Scientist: The target is a gamma-glutamylcyclotransferase from Ruficoccus, and the binder is an antibody Fv.

Target sequence: MRVFVYGTLKPGGFYWPRYAEGKVTAHQPARTRGLLYHLPAGYPALTEGEGWARGTLLTLKDEAALAGFDELEGYRIGRPPEQNDYQRRKVECEDEHGNSLGPVWAYLMLPEKVREMGGIRIHADTWTGPPV

Starting Fv: VH: EVQLQQSGPELVQPGASVKISCKTSGYTLSYRFIHWVKQSHGKSLEWIGGIDIIIGFTSYKQSFKDKATLTVDKSSSTAYMELNSLTSEDSAVYYCATSGGHYWGQGTLVTVSA VL: DILLTQSPAILSVSPGERVSFSCRASQSVKGWFHWFQQRINGSPRLLIEYVRRLASGIPSRFSGSGSGTDFTLTINSVESEDIADYYCQQNKDFKFTFGSGTKLEIK

Structure prediction before any mutation:
């Protein structure tokens, strides 16, 4: 189970101690295609689109760890996308040298939901908080 | 449209407990945390703590860790704050608010009578 | 905890004047900084989020500026409806901290 994270689940992130620590067997810097936003509610979002998002590729020890991530991200298998906070999807991931890391899980937000939440475009490729 | 509706005013005796509710409506999937804020008469705003309404995770200002308990009932979209061992210093208006402060409840007056 | 120090405690101005509110943080809040208005008997109301972004429905006479530890709220031309207390607030690391407030009076 491999998951690309770009927000509060990164090492040192707010939710890392509760959801990732002790449940991640390996992690490395990574990037994927998409557009990053800061949500005024205080969290980042990633949408489809032409751009880059840098984060961390996590290797989870089991499916229970992934289920914990689903709970945190407000995603449920089979639930209509508009009823989820984030949608879990497979994305193509690269290391920091541009080498393919293959398809991995990531949590994306529908562009219309980002607009509804007043998302602020992050022009840098990394979320470290609100744009300054 | 998001609205936060708080429970009504409370008049309580010292040493008692009180539980204040904050019911959200129009709030589908847009906000995670509900925060609680104290305002004593003629004083500034003081953050008490917050609760992630999806997973129940709580964060408290250190001075309130032994005073306040935050809970959530996901099925009714209602956040609660319980204040224990009340003293006159706990007399205040208490607000709930969404993350970022976009929406605020109307406030709940708690009066601790001697 | 990050402390927010507001100055002055009271501002007294005439209608149409430009007024500025100052807030200093004890350490960098990296853009997690906001301004609130509270009229008498009212709930707090978000004016400016993330240093300079005007909240929905807030008149353009309000503006925010600053960075790091020093922040300013400005009203370009004060109106009588602006009589209120003004609070700065930070929420870095998912915690709120408020300043002590500045009371705006209109002569």
């Amino acid at each position: 189970m491999r998951v690309f994270v770009y927000g509060t689940l990164k090492p040192g992130g707010f939710y890392w101690p509760r959801y990732a620590e002790g449940k991640v067997t390996a992690h490395q810097p990574a990037r994927t295609r998409g557009l990053l936003y800061h949500l005024p509610a205080g969290y980042p979002a990633l949408t489809e689109g032409e751009g880059w998002a840098r984060g961390t590729l996590l290797t989870l020890k089991d499916e229970a760890a992934l289920a914990g991530f689903d709970e945190l991200e407000g995603y449920r298998i089979g639930r209509p996308p508009e009823q989820n906070d984030y949608q879990r999807r497979k994305v193509e991931c690269e290391d920091e040298h541009g080498n393919s890391l293959g398809p991995v899980w990531a949590y994306l937000m529908l562009p219309e939901k980002v607009r509804e939440m007043g998302g602020i475009r992050i022009h840098a490729d990394t979320w470290t908080g609100p744009p300054v | 449209e998001v609205q936060l509706q708080q429970s009504g005013p409370e008049l309580v005796q010292p040493g008692a407990s009180v539980k204040i509710s904050c019911k959200t409506s129009g709030y589908t999937l847009s906000y995670r945390f509900i925060h609680w804020v104290k305002q004593s008469h003629g004083k500034s705003l003081e953050w008490i703590g917050g609760i992630d309404i999806i997973i129940g995770f709580t964060s408290y200002k250190q001075s309130f860790k032994d005073k306040a308990t935050l809970t959530v009932d996901k099925s009714s979209s209602t956040a609660y704050m319980e204040l224990n061992s009340l003293t006159s210093e706990d007399s205040a208006v208490y607000y709930c608010a969404t993350s970022g402060g976009h929406y605020w409840g109307q406030g709940t007056l708690v009066t601790v009578s001697a | 905890d990050i402390l927010l120090t507001q100055s002055p405690a009271i501002l007294s101005v005439s209608p149409g004047e430009r007024v500025s509110f100052s807030c200093r943080a004890s350490q960098s809040v990296k853009g997690w900084f906001h301004w609130f208005q509270q009229r008498i008997n009212g709930s707090p109301r978000l004016l400016i989020e993330y240093v300079r972004r005007l909240a929905s429905g807030i008149p353009s006479r309000f503006s925010g500026s600053g960075s790091g530890t020093d922040f300013t709220l400005t009203i370009n031309s004060v109106e009588s409806e602006d009589i209120a207390d003004y609070y700065c607030q930070q929420n870095k690391d998912f915690k709120f901290t408020f300043g002590s407030g500045t009371k705006l009076e209109i002569k």

Where is the site?

Colleague: It spans an aromatic patch at target Phe14 and Tyr15, helical residues including Tyr19 and Leu72, the stretch from His38 to Tyr43, and the loop around Pro130. All structures and effects here come from comparing computed models of the interface, not from measurement. Numbering is sequential along each chain; binder residues carry VH or VL, and the rest are the target's.

Scientist: With the starting Fv as the baseline, what do VH Leu29Gln, VH Ile55Ala and VL Arg53Thr do?

Colleague: They are predicted to weaken binding greatly. In the baseline, VH Ile55 in CDR-H2 rests against Tyr15, Tyr19, Glu71 and Leu72, VL Arg53 hydrogen-bonds to the Gly118 backbone, and VH Leu29 grazes Asp85. Alanine may cover too little surface, but there is no reliable pose to check.

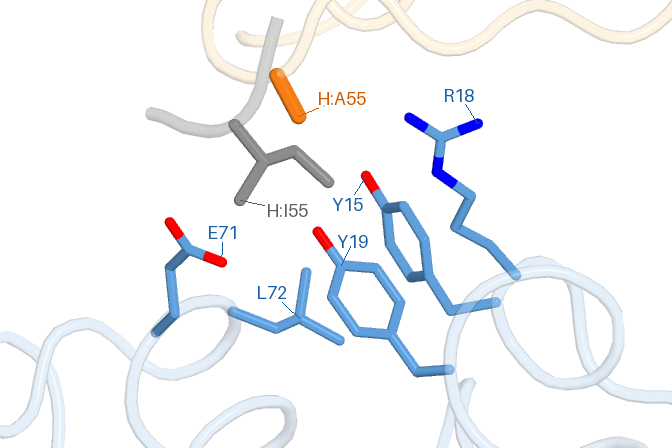
VH Ile55Ala near target Tyr15, Tyr19, Glu71 and Leu72, with the old side chain gray, the new one orange and target residues blue. Dashes in these pictures mark polar contacts in a single prediction; the text goes by what most predictions agree on, which may be fewer bonds.

Scientist: What about VH Arg32Phe, VL Arg53Trp and VL Phe94Tyr?

Colleague: That design is computed to be highly unfavorable, and its placement is uncertain. The arginines normally donate hydrogen bonds to the target backbone, VH Arg32 at Leu72 and VL Arg53 at Gly118, which rigid rings probably cannot reproduce. VL Phe94 lies against Phe14, and the effect of adding a hydroxyl is unclear.

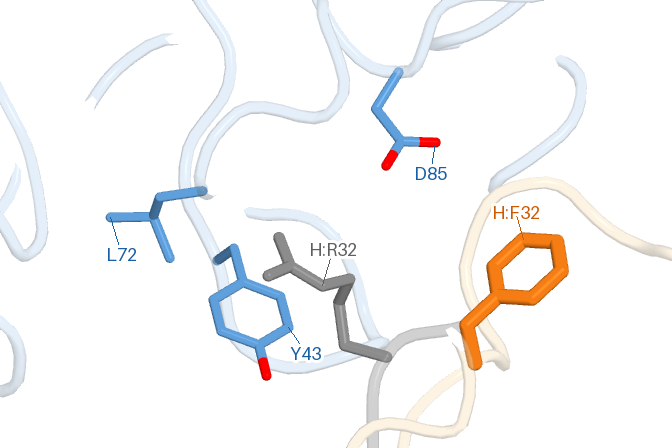
VH Arg32Phe laid onto the earlier design's pose, with target Tyr43, Leu72 and Asp85.

Scientist: And VH Leu29Asn, VL Trp32Leu and VL Arg53Tyr?

Colleague: They are predicted to be very harmful, and no dependable pose emerges. VL Trp32 in CDR-L1 spreads across His38, Gly42, Trp127, Gly129 and Pro130. Leucine likely cannot match that broad face, though the other substitutions may contribute.

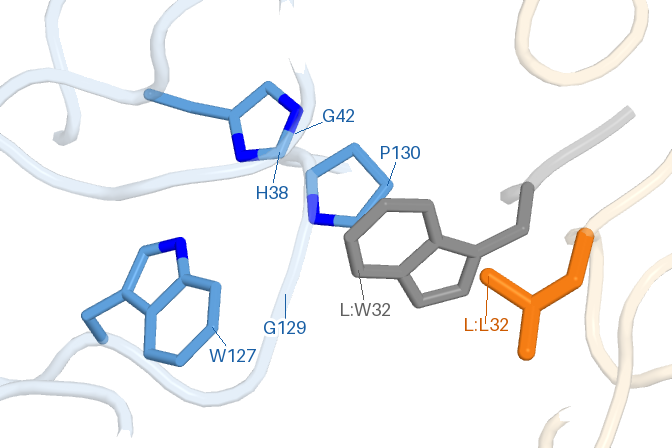
VL Trp32Leu laid onto the earlier design's pose, with target His38, Trp127 and Pro130.

Scientist: How do VH Phe33Trp, VL Glu49Asp and VL Tyr50Lys fare?

Colleague: Binding is predicted to weaken sharply, with no trustworthy pose. VL Tyr50 in CDR-L2 hydrogen-bonds to His38 and the Pro40 backbone while touching Pro130, a combination lysine seems ill suited to supply. Tryptophan at VH 33 might crowd Phe14, whereas the framework residue VL Glu49 only skims Pro40.

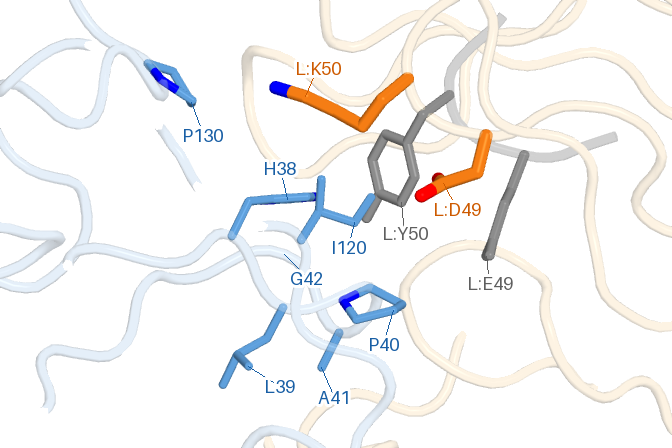
VL Tyr50Lys and VL Glu49Asp near target His38, Pro40 and Pro130.

Scientist: What happens with VH Ser30Arg, VH Ile54Arg and VH Gly100Leu?

Colleague: They are predicted to strengthen binding, and this design becomes the baseline. All three positions start with only marginal contact. Now VH Arg30 hydrogen-bonds to the Glu116 backbone and leans on Met117, VH Arg54 forms a salt bridge with Asp85 and bonds to the Leu72 backbone, and VH Leu100 meets Pro40. Longer side chains apparently reach unused surface, though none can be credited alone.

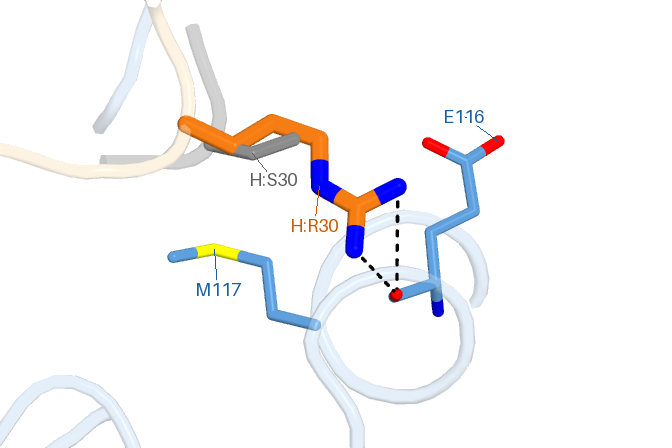
VH Ser30Arg with target Glu116 and Met117.

Scientist: From there, what about VH Ser59Arg, VL Trp32Asn and VL Arg52Gly?

Colleague: The combination is computed to be very unfavorable. VH Arg59 gains hydrogen bonds to the Gly13 and Phe14 backbone, and VL Asn32 to Thr128 and Gly129, while VL Gly52 gives up a faint touch on Val132. But the pose shifts, the tryptophan's broad contact disappears, and VL Tyr50 leaves Pro40. The new polar bonds seem not to compensate.

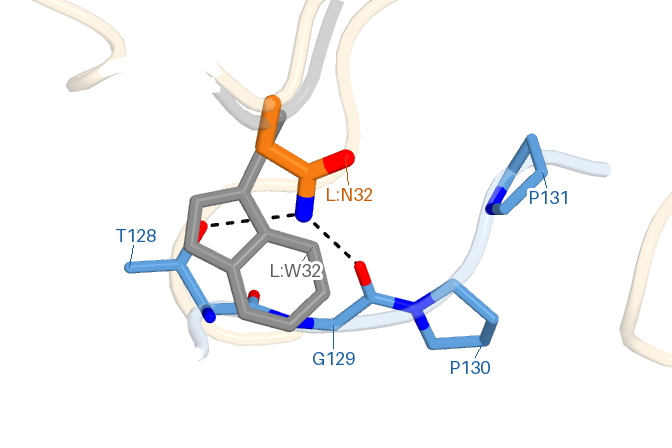
VL Trp32Asn, with the old binder laid onto the new pose, near target Thr128, Gly129 and Pro130.

Scientist: And VH Phe33Tyr, VL Tyr50Val and VL Phe94Gly?

Colleague: These are predicted to be very harmful. VL Val50 touches Ile120 and Pro130 but has no hydroxyl for the bonds to His38 and Pro40. VL Gly94 abandons Thr8 and Phe14, and VH Tyr33 trades Phe14 for Tyr43 and a hydrogen bond to Tyr15. Removing two aromatic rings plausibly outweighs the gains.

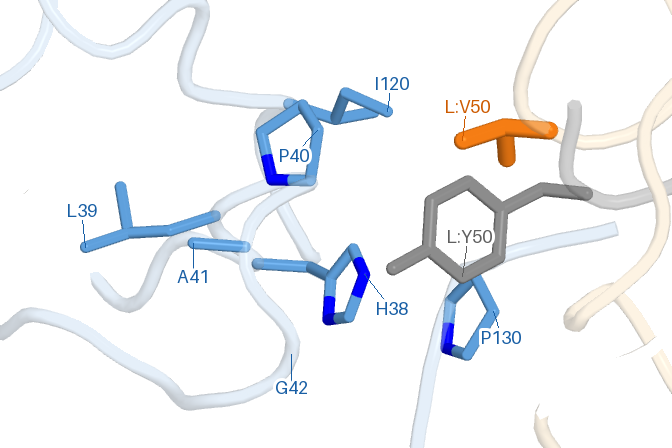
VL Tyr50Val near target His38, Pro40, Ile120 and Pro130.

Scientist: What do VH Ile55Val, VH Phe57Tyr and VL Lys30Gly do?

Colleague: They are computed to be favorable and join the baseline. VH Val55 retains Tyr19, Glu71 and Leu72, and its backbone now hydrogen-bonds to Arg18. VH Tyr57 keeps its ring against Phe14, Tyr15 and Arg18 and adds a bond to the Phe14 backbone. VL 30 has no stable contact either way. The benefit may come from adding hydrogen bonds while preserving that packing.

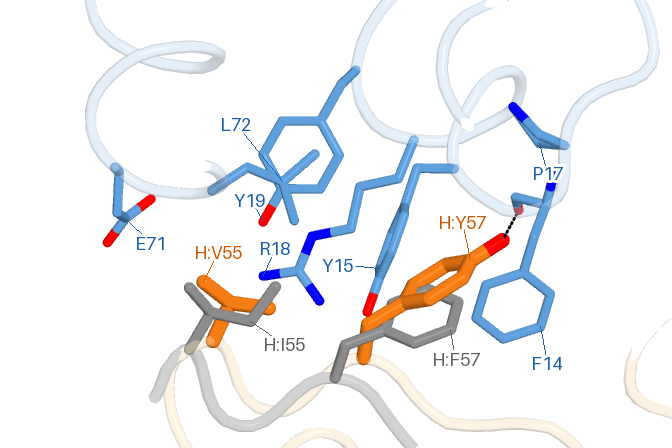
VH Ile55Val and VH Phe57Tyr with target Phe14, Tyr15, Arg18, Tyr19 and Leu72.

Scientist: How about VH Tyr31His, VH Ile53Met and VL Phe96Trp?

Colleague: This set is predicted to be helpful, so it enters the baseline too. None of these positions holds a stable contact with the target before or after, so the contacts do not explain the gain.

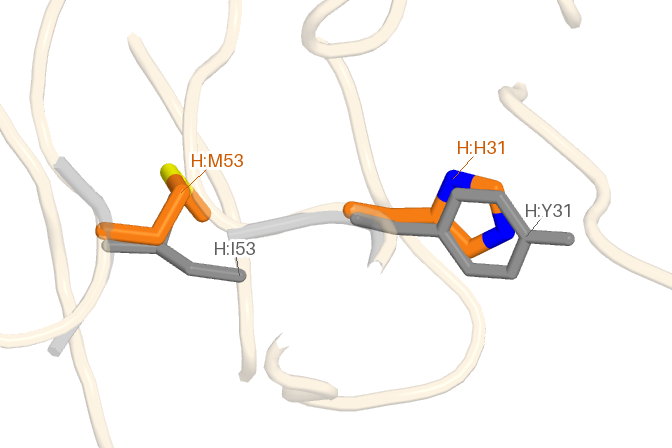
VH Tyr31His and VH Ile53Met, with no target residue close enough to be drawn.

Scientist: What follows from VH Arg54Leu, VH Val55Tyr and VH Tyr57Glu?

Colleague: They are predicted to weaken binding greatly. VH Leu54 cannot form the Asp85 salt bridge, and VH Glu57 lets go of the aromatic patch. VH Tyr55 touches Arg18, Tyr19 and Glu71 but loses Leu72 and the hydrogen bond to Arg18. CDR-H2 thus appears to surrender both charge pairing and fit.

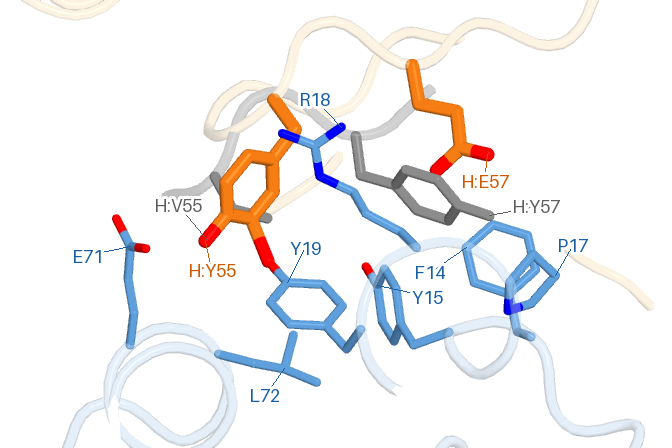
VH Val55Tyr and VH Tyr57Glu near target Phe14, Arg18, Tyr19 and Glu71.

Scientist: And VH Val55Arg, VH Leu100Asn and VL Gly31Pro?

Colleague: The result is computed to be strongly unfavorable. VH Arg55 engages Glu71 but leaves Tyr19 and Leu72, which probably suit a compact nonpolar neighbor better. VH Asn100 bonds to the Pro40 backbone and VL Pro31 meets Gly129, both replacing faint contacts, yet VH Tyr27 loses its bond to Asp85.

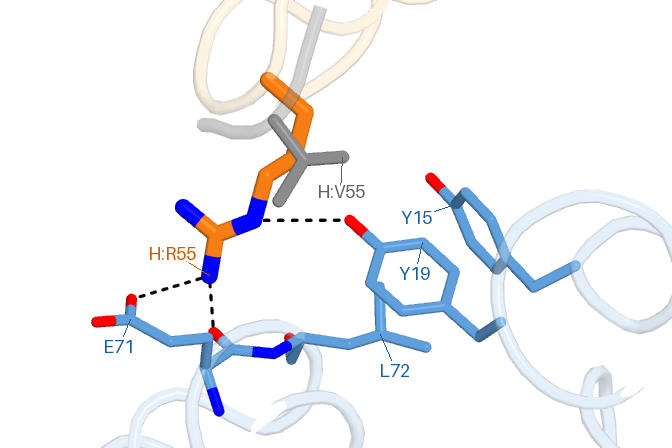
VH Val55Arg with target Tyr15, Tyr19, Glu71 and Leu72.

Scientist: What of VH Phe33Tyr, this time with VL Gly31Glu and VL Phe94Ile?

Colleague: Together they are predicted to be very harmful. VH Tyr33 keeps Phe14 but exchanges Tyr15 for Val132, and VL Ile94 exchanges Thr8 and Tyr43 for Pro130. VL Glu31 gains a hydrogen bond to Thr128, while those from VH Tyr27 to Asp85 and VH Val55 to Arg18 vanish. The phenylalanines may seat the Fv better around Phe14.

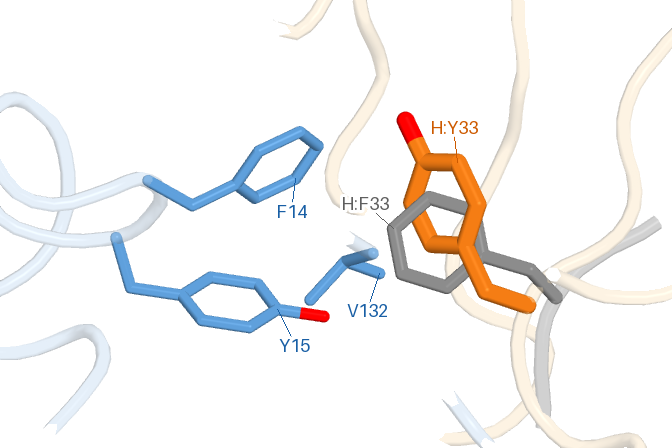
VH Phe33Tyr near target Phe14, Tyr15 and Val132.

Scientist: How do VH Tyr27Leu, VH Tyr57Trp and VH Ser59Glu compare?

Colleague: Binding is predicted to weaken substantially. VH Trp57 and VH Glu59 keep their predecessors' packing partners, but both tyrosine hydrogen bonds are gone, from VH 27 to Asp85 and from VH 57 to the Phe14 backbone. VH Phe33 also loses Tyr15. This suggests that the tyrosines contribute more than bulk.

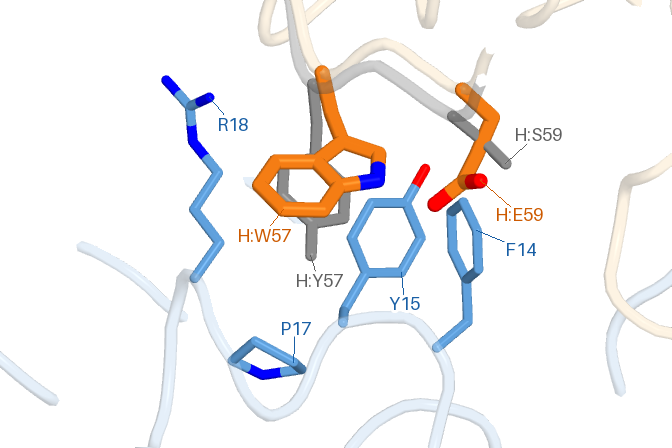
VH Tyr57Trp and VH Ser59Glu with target Phe14, Tyr15, Pro17 and Arg18.

Scientist: What about VH Leu29Glu, VH Val55Leu and VH Tyr57Gly?

Colleague: That design is computed to be highly unfavorable. In the baseline, VH Leu29 sits against Tyr43, Asp85 and Met117; glutamate only brushes the first two, perhaps repelled by Asp85. VH Gly57 has no ring to cover Phe14 and Tyr15, and VH Leu55 preserves the packing but not the bond to Arg18.

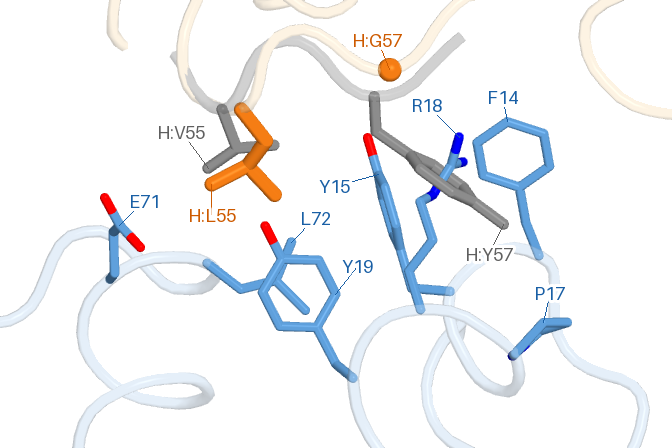
VH Val55Leu and VH Tyr57Gly near target Phe14, Tyr15, Arg18 and Leu72.

Scientist: And VH Phe33Trp, VH Arg54Asp and VL Gly31Arg?

Colleague: They are predicted to be very harmful, leaving no credible pose. Aspartate at VH 54 replaces the partner of Asp85 with a like charge, which would be expected to repel it. Tryptophan may also fit Phe14 and Tyr15 poorly. VL Gly31 only grazes Pro130 and Val132, so the effect of arginine there is unclear.

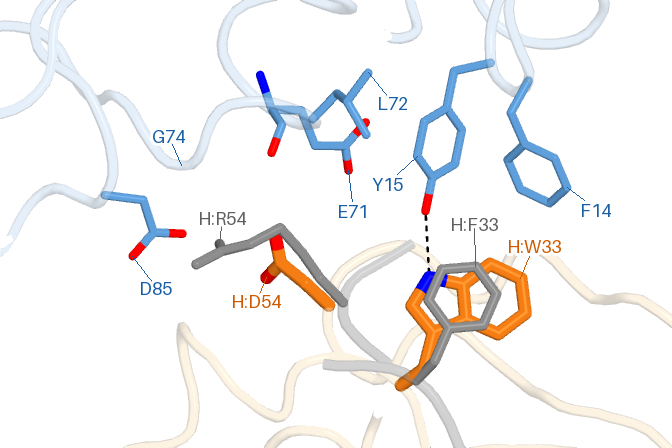
VH Phe33Trp and VH Arg54Asp with target Phe14, Tyr15, Leu72 and Asp85.

Scientist: Which design is best overall?

Colleague: The one combining VH Ser30Arg, Tyr31His, Ile53Met, Ile54Arg, Ile55Val, Phe57Tyr and Gly100Leu with VL Lys30Gly and Phe96Trp. It is computed to be far more favorable than the start, with a confidently predicted interface.

Its sequence is: VH: EVQLQQSGPELVQPGASVKISCKTSGYTLRHRFIHWVKQSHGKSLEWIGGIDMRVGYTSYKQSFKDKATLTVDKSSSTAYMELNSLTSEDSAVYYCATSLGHYWGQGTLVTVSA VL: DILLTQSPAILSVSPGERVSFSCRASQSVGGWFHWFQQRINGSPRLLIEYVRRLASGIPSRFSGSGSGTDFTLTINSVESEDIADYYCQQNKDFKWTFGSGTKLEIK

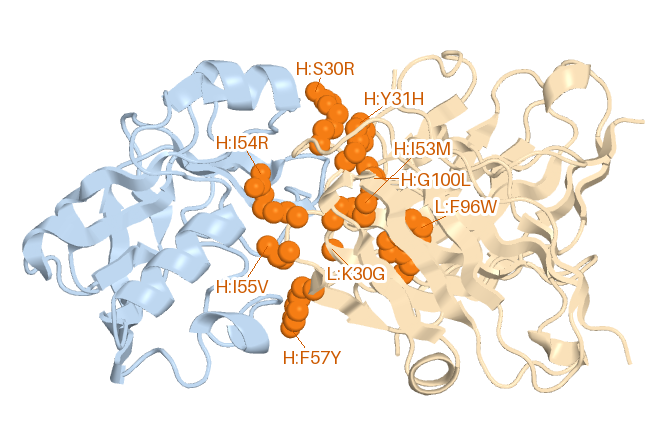
The whole final complex, with the target pale blue, the binder pale orange and side chains that differ from the start as orange spheres.

Scientist: So what does this target want from a binder?

Colleague: Since the substitutions come in groups, preferences at single positions are inferences. The predictions favor aromatic rings around target Phe14, namely VH Phe33, VH Tyr57 and VL Phe94, with compact, nonpolar VH Val55 against Tyr19 and Leu72. Around His38 and Pro130, they favor the broad VL Trp32 and the hydrogen-bonding VL Tyr50. Asp85 suits a positive VH Arg54 and a donor at VH Tyr27, with nonpolar VH Leu29 alongside, while the long VH Arg30 and VH Arg32 reach the target backbone.

The predictions disfavor designs that strip those rings, put acids near Asp85, enlarge VH Phe33, make VH 55 tiny, bulky or charged, or replace VL Arg53 beside Ile120. New hydrogen bonds appear most useful when the established packing survives.